# Designing a minibinder against the HIN-200 domain of AIM2

The target is the HIN-200 domain of human interferon-inducible protein AIM2.

Target sequence: MVAQQESIREGFQKRCLPVMVLKAKKPFTFETQEGKQEMFHATVATEKEFFFVKVFNTLLKDKFIPKRIIIIARYYRHSGFLEVNSASRVLDAESDQKVNVPLNIIRKAGETPKINTLQTQPLGTIVNGLFVVQKVTEKKKNILFDLSDNTGKMEVLGVRNEDTMKCKEGDKVRLTFFTLSKNGEKLQLTSGVHSTIKVI

Starting binder, the first reference: QSVADMDEEEKEYARFLVSLYMEVKAELGGSLSASQASSSLDDDEKELAKWLERAKAELEAMQ

Predicted starting complex, target first:
């Protein structure tokens, strides 16, 4: 449930958050000013809502097992996701701890959003999903994908690399932690340093 | 959506969701009749249950 007024506020969270793990993806590296670092993406849920999660401590991967109940403490709430970092604590829940996540929340957490639904979302919304590529435009420093579904069209501006350069019309791209934006009147998704893209 | 159209990540997640559905279904069958449980669900939950029964069958056929 997202309508309550006194739920989790943005920023640092001192209180413990019991959650069920819904998904945890393979760790990957990203660049910082201090060199390469590792992270992984996860999805967790309470009884009321789900959260996309950035986990910057890959030693925690063995805690993030689908279906398990864990307790997260000392984390940051951002618009659209939770941040679990080196200062965070993640514990297995006691055997009597229950988080009864409704099946419809679990389904929604794993769904690719329809493009027309994205047109009504705030800019900055986190977008995860699998999309069909209609057109590929190669550019000097990046690559542009035109995506469509039966409800609309949008663009993705991604990086040129071995994987994205192999993409062609009719392929699918799995996008993780992309950010909703607009380029003029066109709906666009942009990548950040923590985003991933996989050609299927 | 047919399971045949899913990538491997989507299939894995569907298996997870099906497994949780089967747990809920078993709890309802042990406590309530199927008709009573069905009458207490809203339309979205009924459609989800129907899809999950199909997905379960399709996933098992791929084994």
């Amino acid at each position: 449930m997202v309508a309550q007024q006194e739920s989790i506020r943005e920023g640092f969270q001192k209180r413990c958050l019991p959650v069920m793990v819904l998904k945890a993806k393979k760790p990957f590296t990203f660049e910082t000013q201090e060199g390469k670092q590792e992270m992984f993406h996860a999805t967790v849920a309470t009884e009321k809502e789900f959260f996309f999660v950035k986990v910057f401590n890959t030693l925690l991967k063995d805690k993030f097992i689908p279906k398990r109940i864990i307790i997260i403490a000392r984390y940051y709430r951002h618009s659209g996701f939770l941040e679990v970092n080196s200062a965070s604590r993640v514990l297995d829940a006691e055997s009597d701890q229950k988080v009864n996540v409704p099946l419809n929340i679990i389904r929604k957490a794993g769904e690719t959003p329809k493009i027309n639904t994205l047109q009504t979302q705030p800019l900055g919304t986190i977008v995860n999903g699998l999309f069909v590529v209609q057109k590929v435009t190669e550019k000097k420093k990046n690559i542009l994908f035109d995506l469509s579904d039966n409800t609309g069209k949008m663009e993705v501006l991604g990086v040129r690399n071995e994987d994205t350069m192999k993409c062609k019309e009719g392929d699918k791209v799995r996008l993780t932690f992309f950010t909703l934006s607009k380029n003029g009147e066109k709906l666009q998704l942009t990548s950040g340093v923590h985003s991933t893209i996989k050609v299927i | 959506q047919s399971v045949a159209d899913m990538d491997e990540e989507e299939k894995e997640y569907a298996r997870f969701l099906v497994s949780l559905y089967m747990e809920v279904k078993a709890e309802l069958g042990g406590s309530l009749s199927a008709s009573q449980a069905s009458s207490s669900l809203d339309d979205d939950e009924k459609e989800l249950a129907k899809w999950l029964e199909r997905a379960k069958a399709e996933l098992e056929a791929m084994q």

None of these binders has been made or assayed, so all structures and effects on binding are predictions.

1. What happens on changing the binder's valine 24 to isoleucine and leucine 48 to aspartate? The pair is predicted to impair binding. Ile24, in helix 1, rests on target Leu103, which valine only grazes. In helix 3, Leu48 lies against target Leu103, Asn104 and Arg107, whereas Asp48 offers just a salt bridge to Arg107. The charge pair probably fails to repay the lost packing, though neither edit is tested alone.

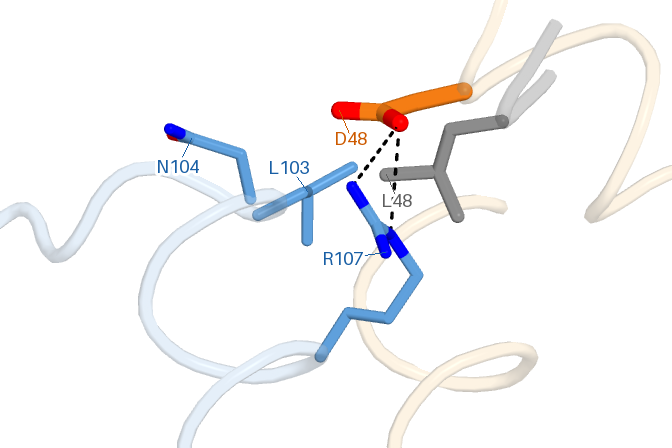
Leucine 48 to aspartate, with the old side chain gray, the new one orange, and target Leu103, Asn104 and Arg107 blue. Throughout, dashed lines are the polar contacts of just the one model drawn; the text counts only contacts that most of the models share.

2. How do aspartate 7 to isoleucine, tyrosine 13 to phenylalanine and leucine 20 to methionine fare? Predicted binding stays about the same, and the reference stands. Loop residue 7 trades its salt bridge to target Arg174 for contact with Ile200. Phe13 keeps the ring's packing but cannot hydrogen bond to the target's Ile106 backbone, while the new methionine adds contact with target Met20 and Ile106. Binder Glu9 and Glu10 also lose salt bridges, so added packing may offset polar losses.

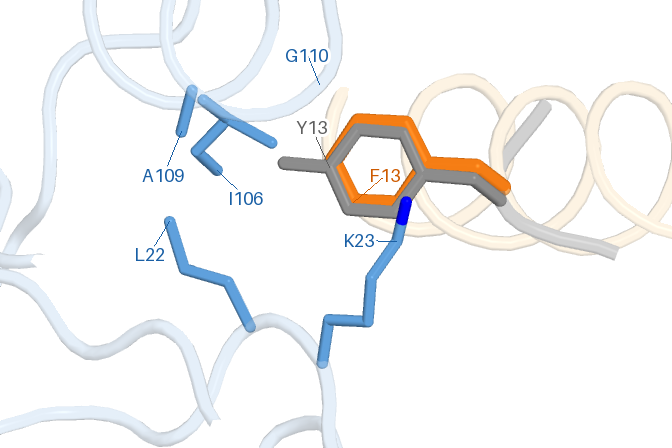
Tyrosine 13 to phenylalanine, among target Leu22, Lys23, Ile106 and Gly110.

3. What follows from glutamate 9 to aspartate, glutamate 10 to methionine and tyrosine 13 to alanine? These edits are predicted to impair binding severely, and the binder can no longer be placed reliably. In the reference, Glu9 pairs with target Lys23, Lys25 and Arg174, Glu10 with target Arg174, and Tyr13 nestles among target Leu22, Lys23, Ile106 and Gly110. Shortening one acid, removing another and deleting the ring could each contribute.

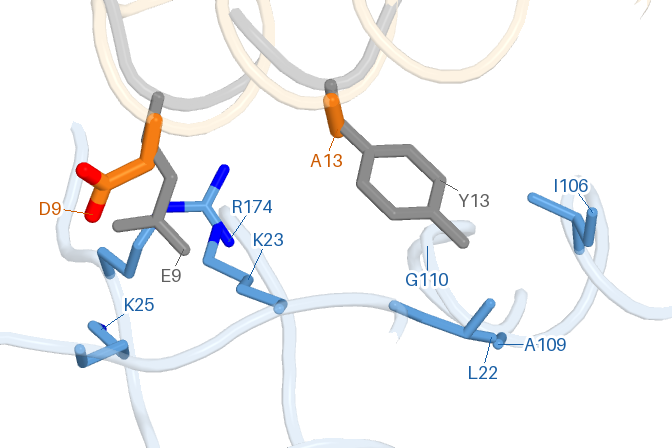
Glutamate 9 to aspartate and tyrosine 13 to alanine, near target Lys23, Lys25, Ile106 and Arg174.

4. What is the effect of leucine 17 to phenylalanine, leucine 20 to valine and leucine 48 to tryptophan? Together they are predicted to impair binding. Phe17 keeps leucine's partners, and Val20 shifts from target Lys67 to Leu103 and Ile106. Trp48 stays on target Arg107 but leaves Leu103 and Asn104 for Glu111, and binder Tyr21 also loses Leu103. As in the first variant, disturbed packing at position 48 is a plausible cause.

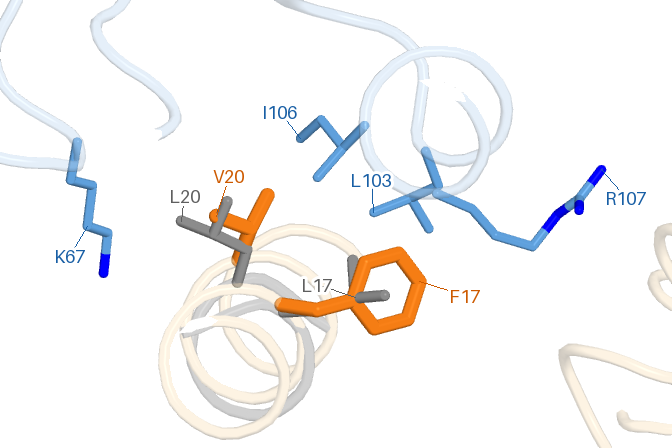
Leucine 17 to phenylalanine and leucine 20 to valine, beside target Lys67, Leu103, Ile106 and Arg107.

5. What about leucine 17 to methionine with glutamate 23 to aspartate? This variant is predicted to improve binding and becomes the reference. Met17 stays on target Ile106 and Arg107 but gives up Leu103, and the shorter Asp23 keeps the salt bridge to target Lys67. Binder Ser19 gains a hydrogen bond to that lysine, and binder Leu20 reaches target Met20. Although binder Asp7 and Glu10 lose contacts, a flexible methionine and a shorter acid may let helix 1 settle more favorably.

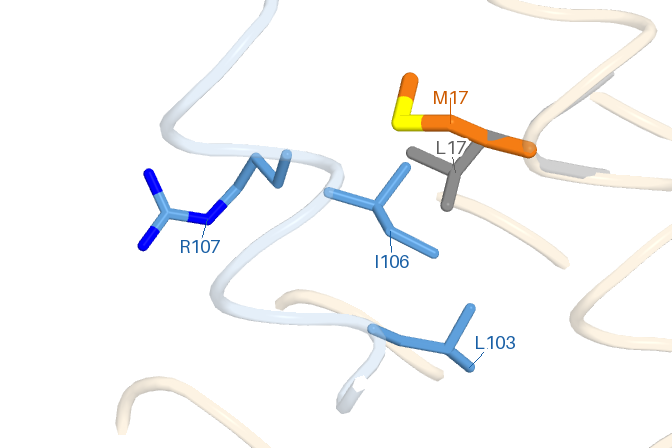
Leucine 17 to methionine, with target Leu103, Ile106 and Arg107.

6. How does the binder respond to changing tyrosine 13 to phenylalanine and phenylalanine 16 to leucine? Little change in binding is predicted, so neither edit is kept. Phe13 loses both the hydrogen bond and the packing with target Ile106, but picks up Ala109. The smaller Leu16 holds target Leu22 and Lys67 while releasing Pro66 and Ile106. New contacts from binder Met17 and Leu20 to target Leu103 may compensate.

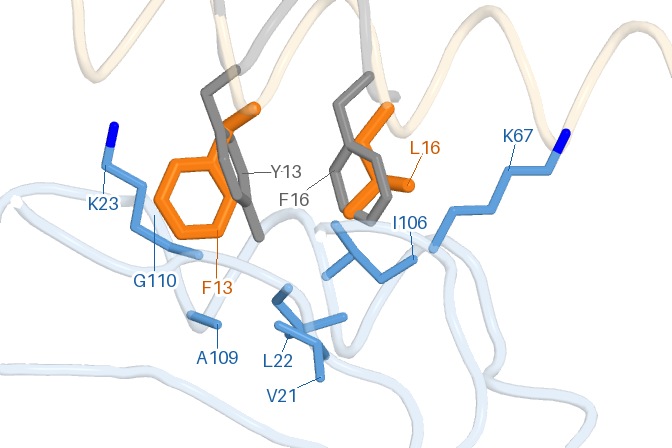
Tyrosine 13 to phenylalanine and phenylalanine 16 to leucine, near target Leu22, Lys67, Ile106 and Ala109.

7. What if phenylalanine 16 to leucine comes with alanine 34 to serine? Predicted binding is again about level, and the reference is unchanged. Position 34, in helix 2, has no lasting contact with the target as either residue. Leu16 again keeps target Leu22 and Lys67 and loses Pro66 and Ile106, suggesting that a smaller hydrophobic group can cover the essential part of this patch.

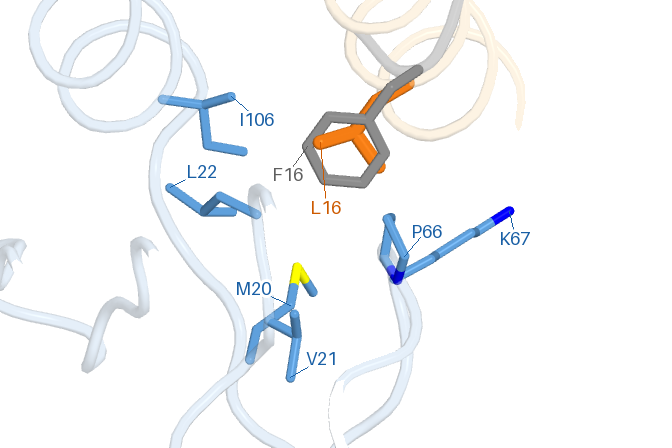
Phenylalanine 16 to leucine, with target Leu22, Pro66, Lys67 and Ile106.

8. Where do tyrosine 13 to histidine and leucine 52 to isoleucine lead? They are predicted to impair binding greatly. Residue 52, in helix 3, only brushes target Leu103 before and after. His13 preserves the hydrogen bond to the target's Ile106 backbone and touches Arg107, but leaves Leu22 and Lys23. Since phenylalanine is tolerated without that bond, the likely fault is that histidine's smaller, more polar ring covers this surface poorly.

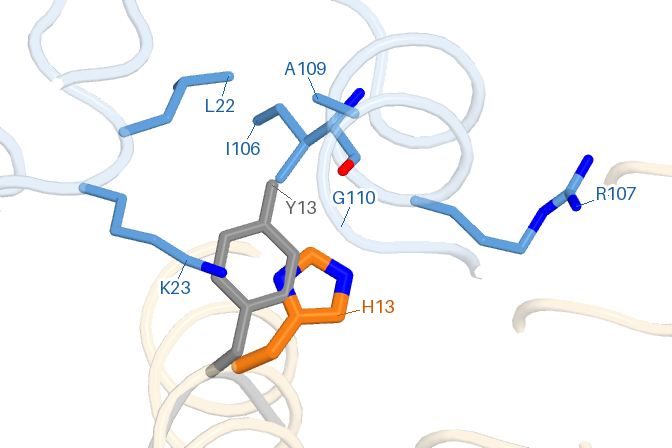
Tyrosine 13 to histidine, among target Leu22, Lys23, Ile106 and Arg107.

9. What comes of aspartate 7 to tyrosine and phenylalanine 16 to isoleucine? The combination is predicted to impair binding sharply, leaving no trustworthy model of the complex. Tyrosine cannot replace the salt bridge from Asp7 to target Arg174. Isoleucine branches close to the backbone and may fit against target Leu22 and Lys67 less well than phenylalanine or leucine. Without new contacts to inspect, the cause remains open.

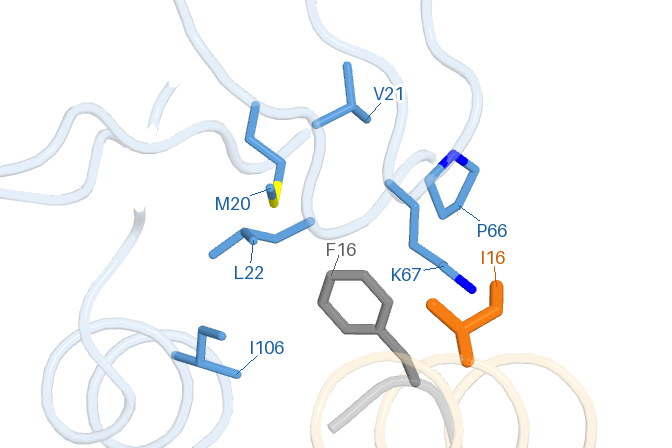
Phenylalanine 16 to isoleucine, beside target Leu22, Pro66, Lys67 and Ile106.

10. How do methionine 17 to tryptophan and serine 19 to aspartate compare with the reference? They are predicted to impair binding. Trp17 touches target Ile106 and Arg107 as methionine does, and Asp19 turns serine's hydrogen bond with target Lys67 into a salt bridge. Binder Phe16 slips off target Ile106, but other contacts appear near the binder's N terminus, so the contacts give no clear explanation.

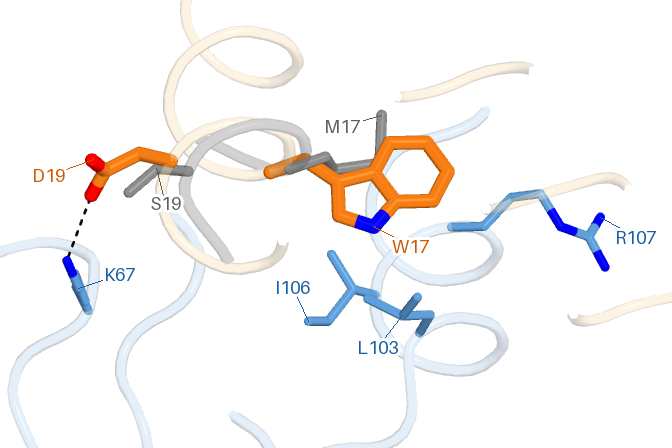
Methionine 17 to tryptophan and serine 19 to aspartate, with target Lys67, Ile106 and Arg107.

11. What do leucine 20 to valine and serine 33 to alanine bring? They are predicted to improve binding slightly, and both pass into the reference. Val20 keeps target Lys67 and exchanges target Met20 for Leu103 and Ile106, while binder Phe16 takes up the contact with Met20. Compact valine may suit the hydrophobic face of the target's helix. Residue 33 has no stable target contact, though alanine could help by steadying helix 2.

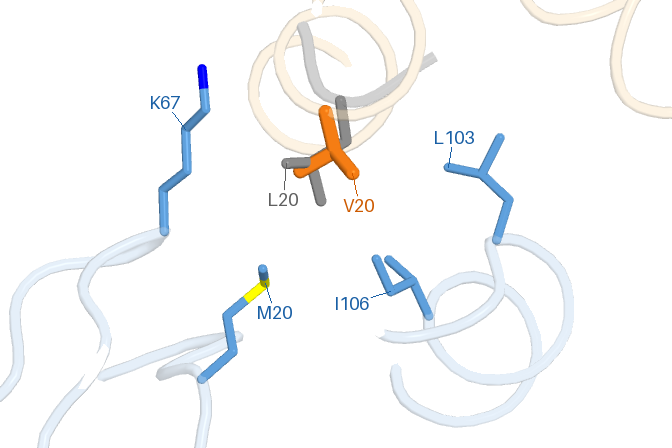
Leucine 20 to valine, among target Met20, Lys67, Leu103 and Ile106.

12. What results from glutamate 27 to lysine, serine 35 to valine and serine 40 to lysine? The three are predicted to improve binding, making this variant the reference. Their own contacts do not explain it: residue 27 goes from skimming target Lys98 to skimming Asn100, and the others make no persistent contact. Elsewhere, binder Asp42 gains a hydrogen bond to target Asn104, and binder Glu45 one to the backbone of target Leu103, although Val20 leaves that leucine. The benefit may be indirect, through the seating of the loop and helix 3.

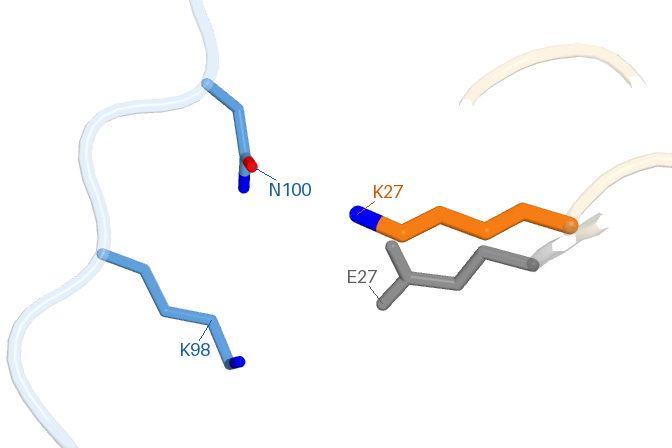
Glutamate 27 to lysine, near target Lys98 and Asn100.

13. What happens with methionine 17 to tyrosine and serine 19 to aspartate? Binding is predicted to remain much the same, and the reference stays. Tyr17 adds packing against target Leu103 and a hydrogen bond to its backbone. Asp19 keeps the backbone hydrogen bond with target Lys67 but loses serine's other bond to it. Binder Asp42 and Glu45 surrender their newly gained hydrogen bonds, perhaps cancelling what tyrosine adds.

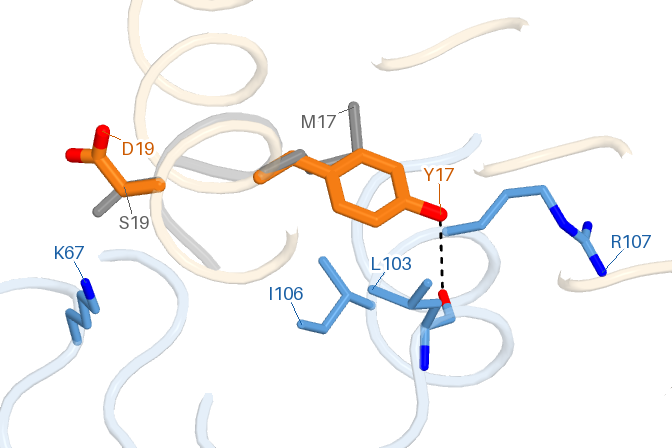
Methionine 17 to tyrosine and serine 19 to aspartate, beside target Lys67, Leu103, Ile106 and Arg107.

14. How does aspartate 23 to glutamate fare alongside methionine 62 to glutamate? Predicted binding hardly moves, and neither edit is adopted. The longer Glu23 retains the salt bridge to target Lys67 and also leans against it, while binder Ser19 loses its backbone hydrogen bond there. Residue 62, at the end of helix 3, has no regular target partner. Either acid seems to serve at position 23.

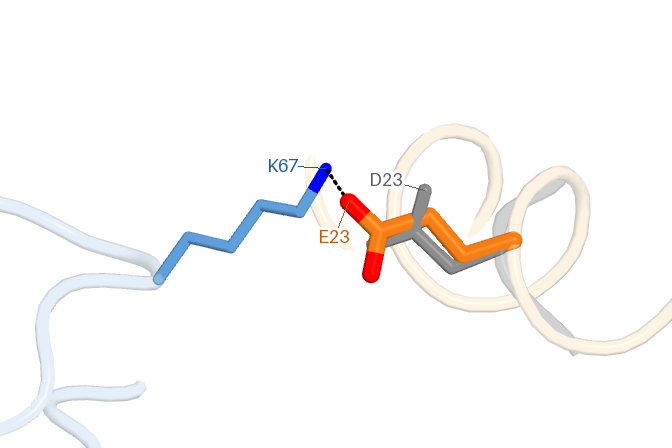
Aspartate 23 to glutamate, with target Lys67.

15. What do phenylalanine 16 to leucine and alanine 34 to serine do in the current reference? They leave predicted binding about where it is and are not carried forward. Leu16 contacts target Leu22, Pro66 and Lys67 but drops Met20 and Ile106, and Ser34 still does not engage the target. Binder Val20 now reaches target Met20, so neighboring side chains appear able to share this surface.

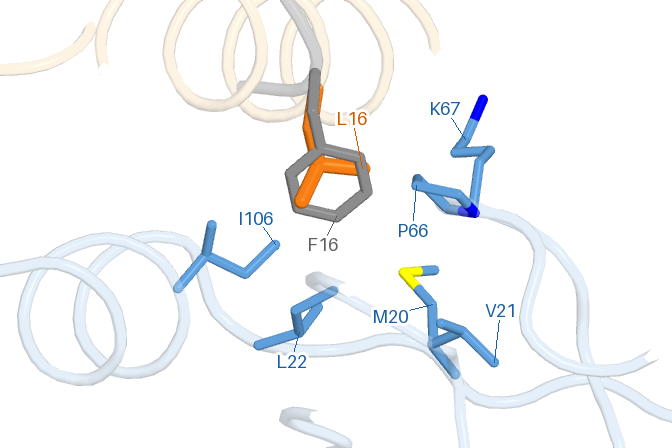
Phenylalanine 16 to leucine, among target Met20, Leu22, Pro66, Lys67 and Ile106.

16. What is the outcome of methionine 17 to tryptophan with glutamate 45 to histidine? No clear change in binding is predicted, and the reference holds. Trp17 keeps methionine's partners and donates a hydrogen bond to the target's Leu103 backbone. His45 loses glutamate's bond to that backbone, but still lies against target Leu103 and hydrogen bonds to Asn104. With binder Asp42 also releasing Asn104, gains and losses seem to balance.

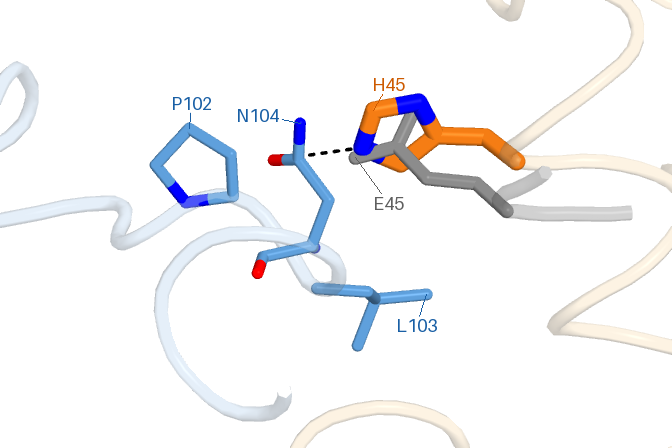
Glutamate 45 to histidine, beside target Pro102, Leu103 and Asn104.

17. What follows from aspartate 7 to glutamate and serine 19 to phenylalanine? This pair is predicted to impair binding heavily. Glu7 keeps the salt bridge to target Arg174 and adds contact with Ile200. Phe19 presses against target Lys67 without serine's hydrogen bonds, and binder Asp23 loses its salt bridge to that lysine. Helix 3 also loses contacts with target Leu103. The likelier cause is the bulky ring displacing the lysine's polar partners, though the edits are not separated.

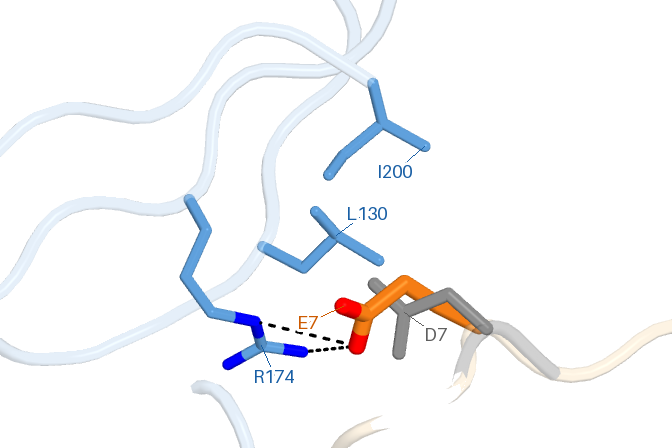
Aspartate 7 to glutamate, with target Leu130, Arg174 and Ile200.

The best design is variant 12, which is predicted to improve binding greatly over the start. It carries leucine 17 to methionine, leucine 20 to valine, glutamate 23 to aspartate, glutamate 27 to lysine, serine 33 to alanine, serine 35 to valine and serine 40 to lysine, and its interface is modelled with confidence.

Final sequence: QSVADMDEEEKEYARFMVSVYMDVKAKLGGSLAAVQASSKLDDDEKELAKWLERAKAELEAMQ

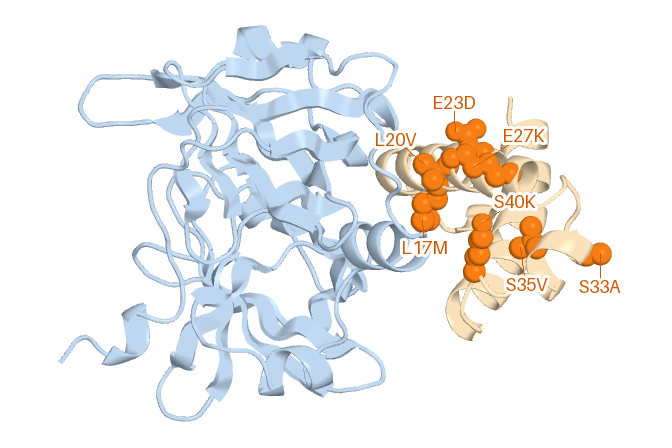
The final complex, with the target pale blue, the binder pale orange and side chains that differ from the start as orange spheres.

For this target, the predictions favor a hydrophobic stripe along binder helix 1, laid over target Leu22, Leu103 and Ile106. Position 13 calls for tyrosine or phenylalanine, and position 16 for phenylalanine or leucine. Met17, Val20 and Tyr21 complete the stripe; no variant with an aromatic residue at 17 comes out ahead.

Around the stripe, the predictions favor polar partners for the target's basic residues. Binder Asp7 and Glu9 meet target Arg174, with Glu9 also reaching target Lys23 and Lys25, while binder Ser19 and an acid at 23 meet target Lys67. Binder Asp42 and Glu45 supply hydrogen bonds, and Leu48 packing, around target Leu103 and Asn104.

The residues to avoid are those most suspect in variants with poorer predicted binding, although each comes with other edits: alanine or histidine at 13, isoleucine at 16, phenylalanine at 19, and aspartate or tryptophan at 48. Tyrosine at 7, and shortening or removing the acids at 9 and 10, also call for caution.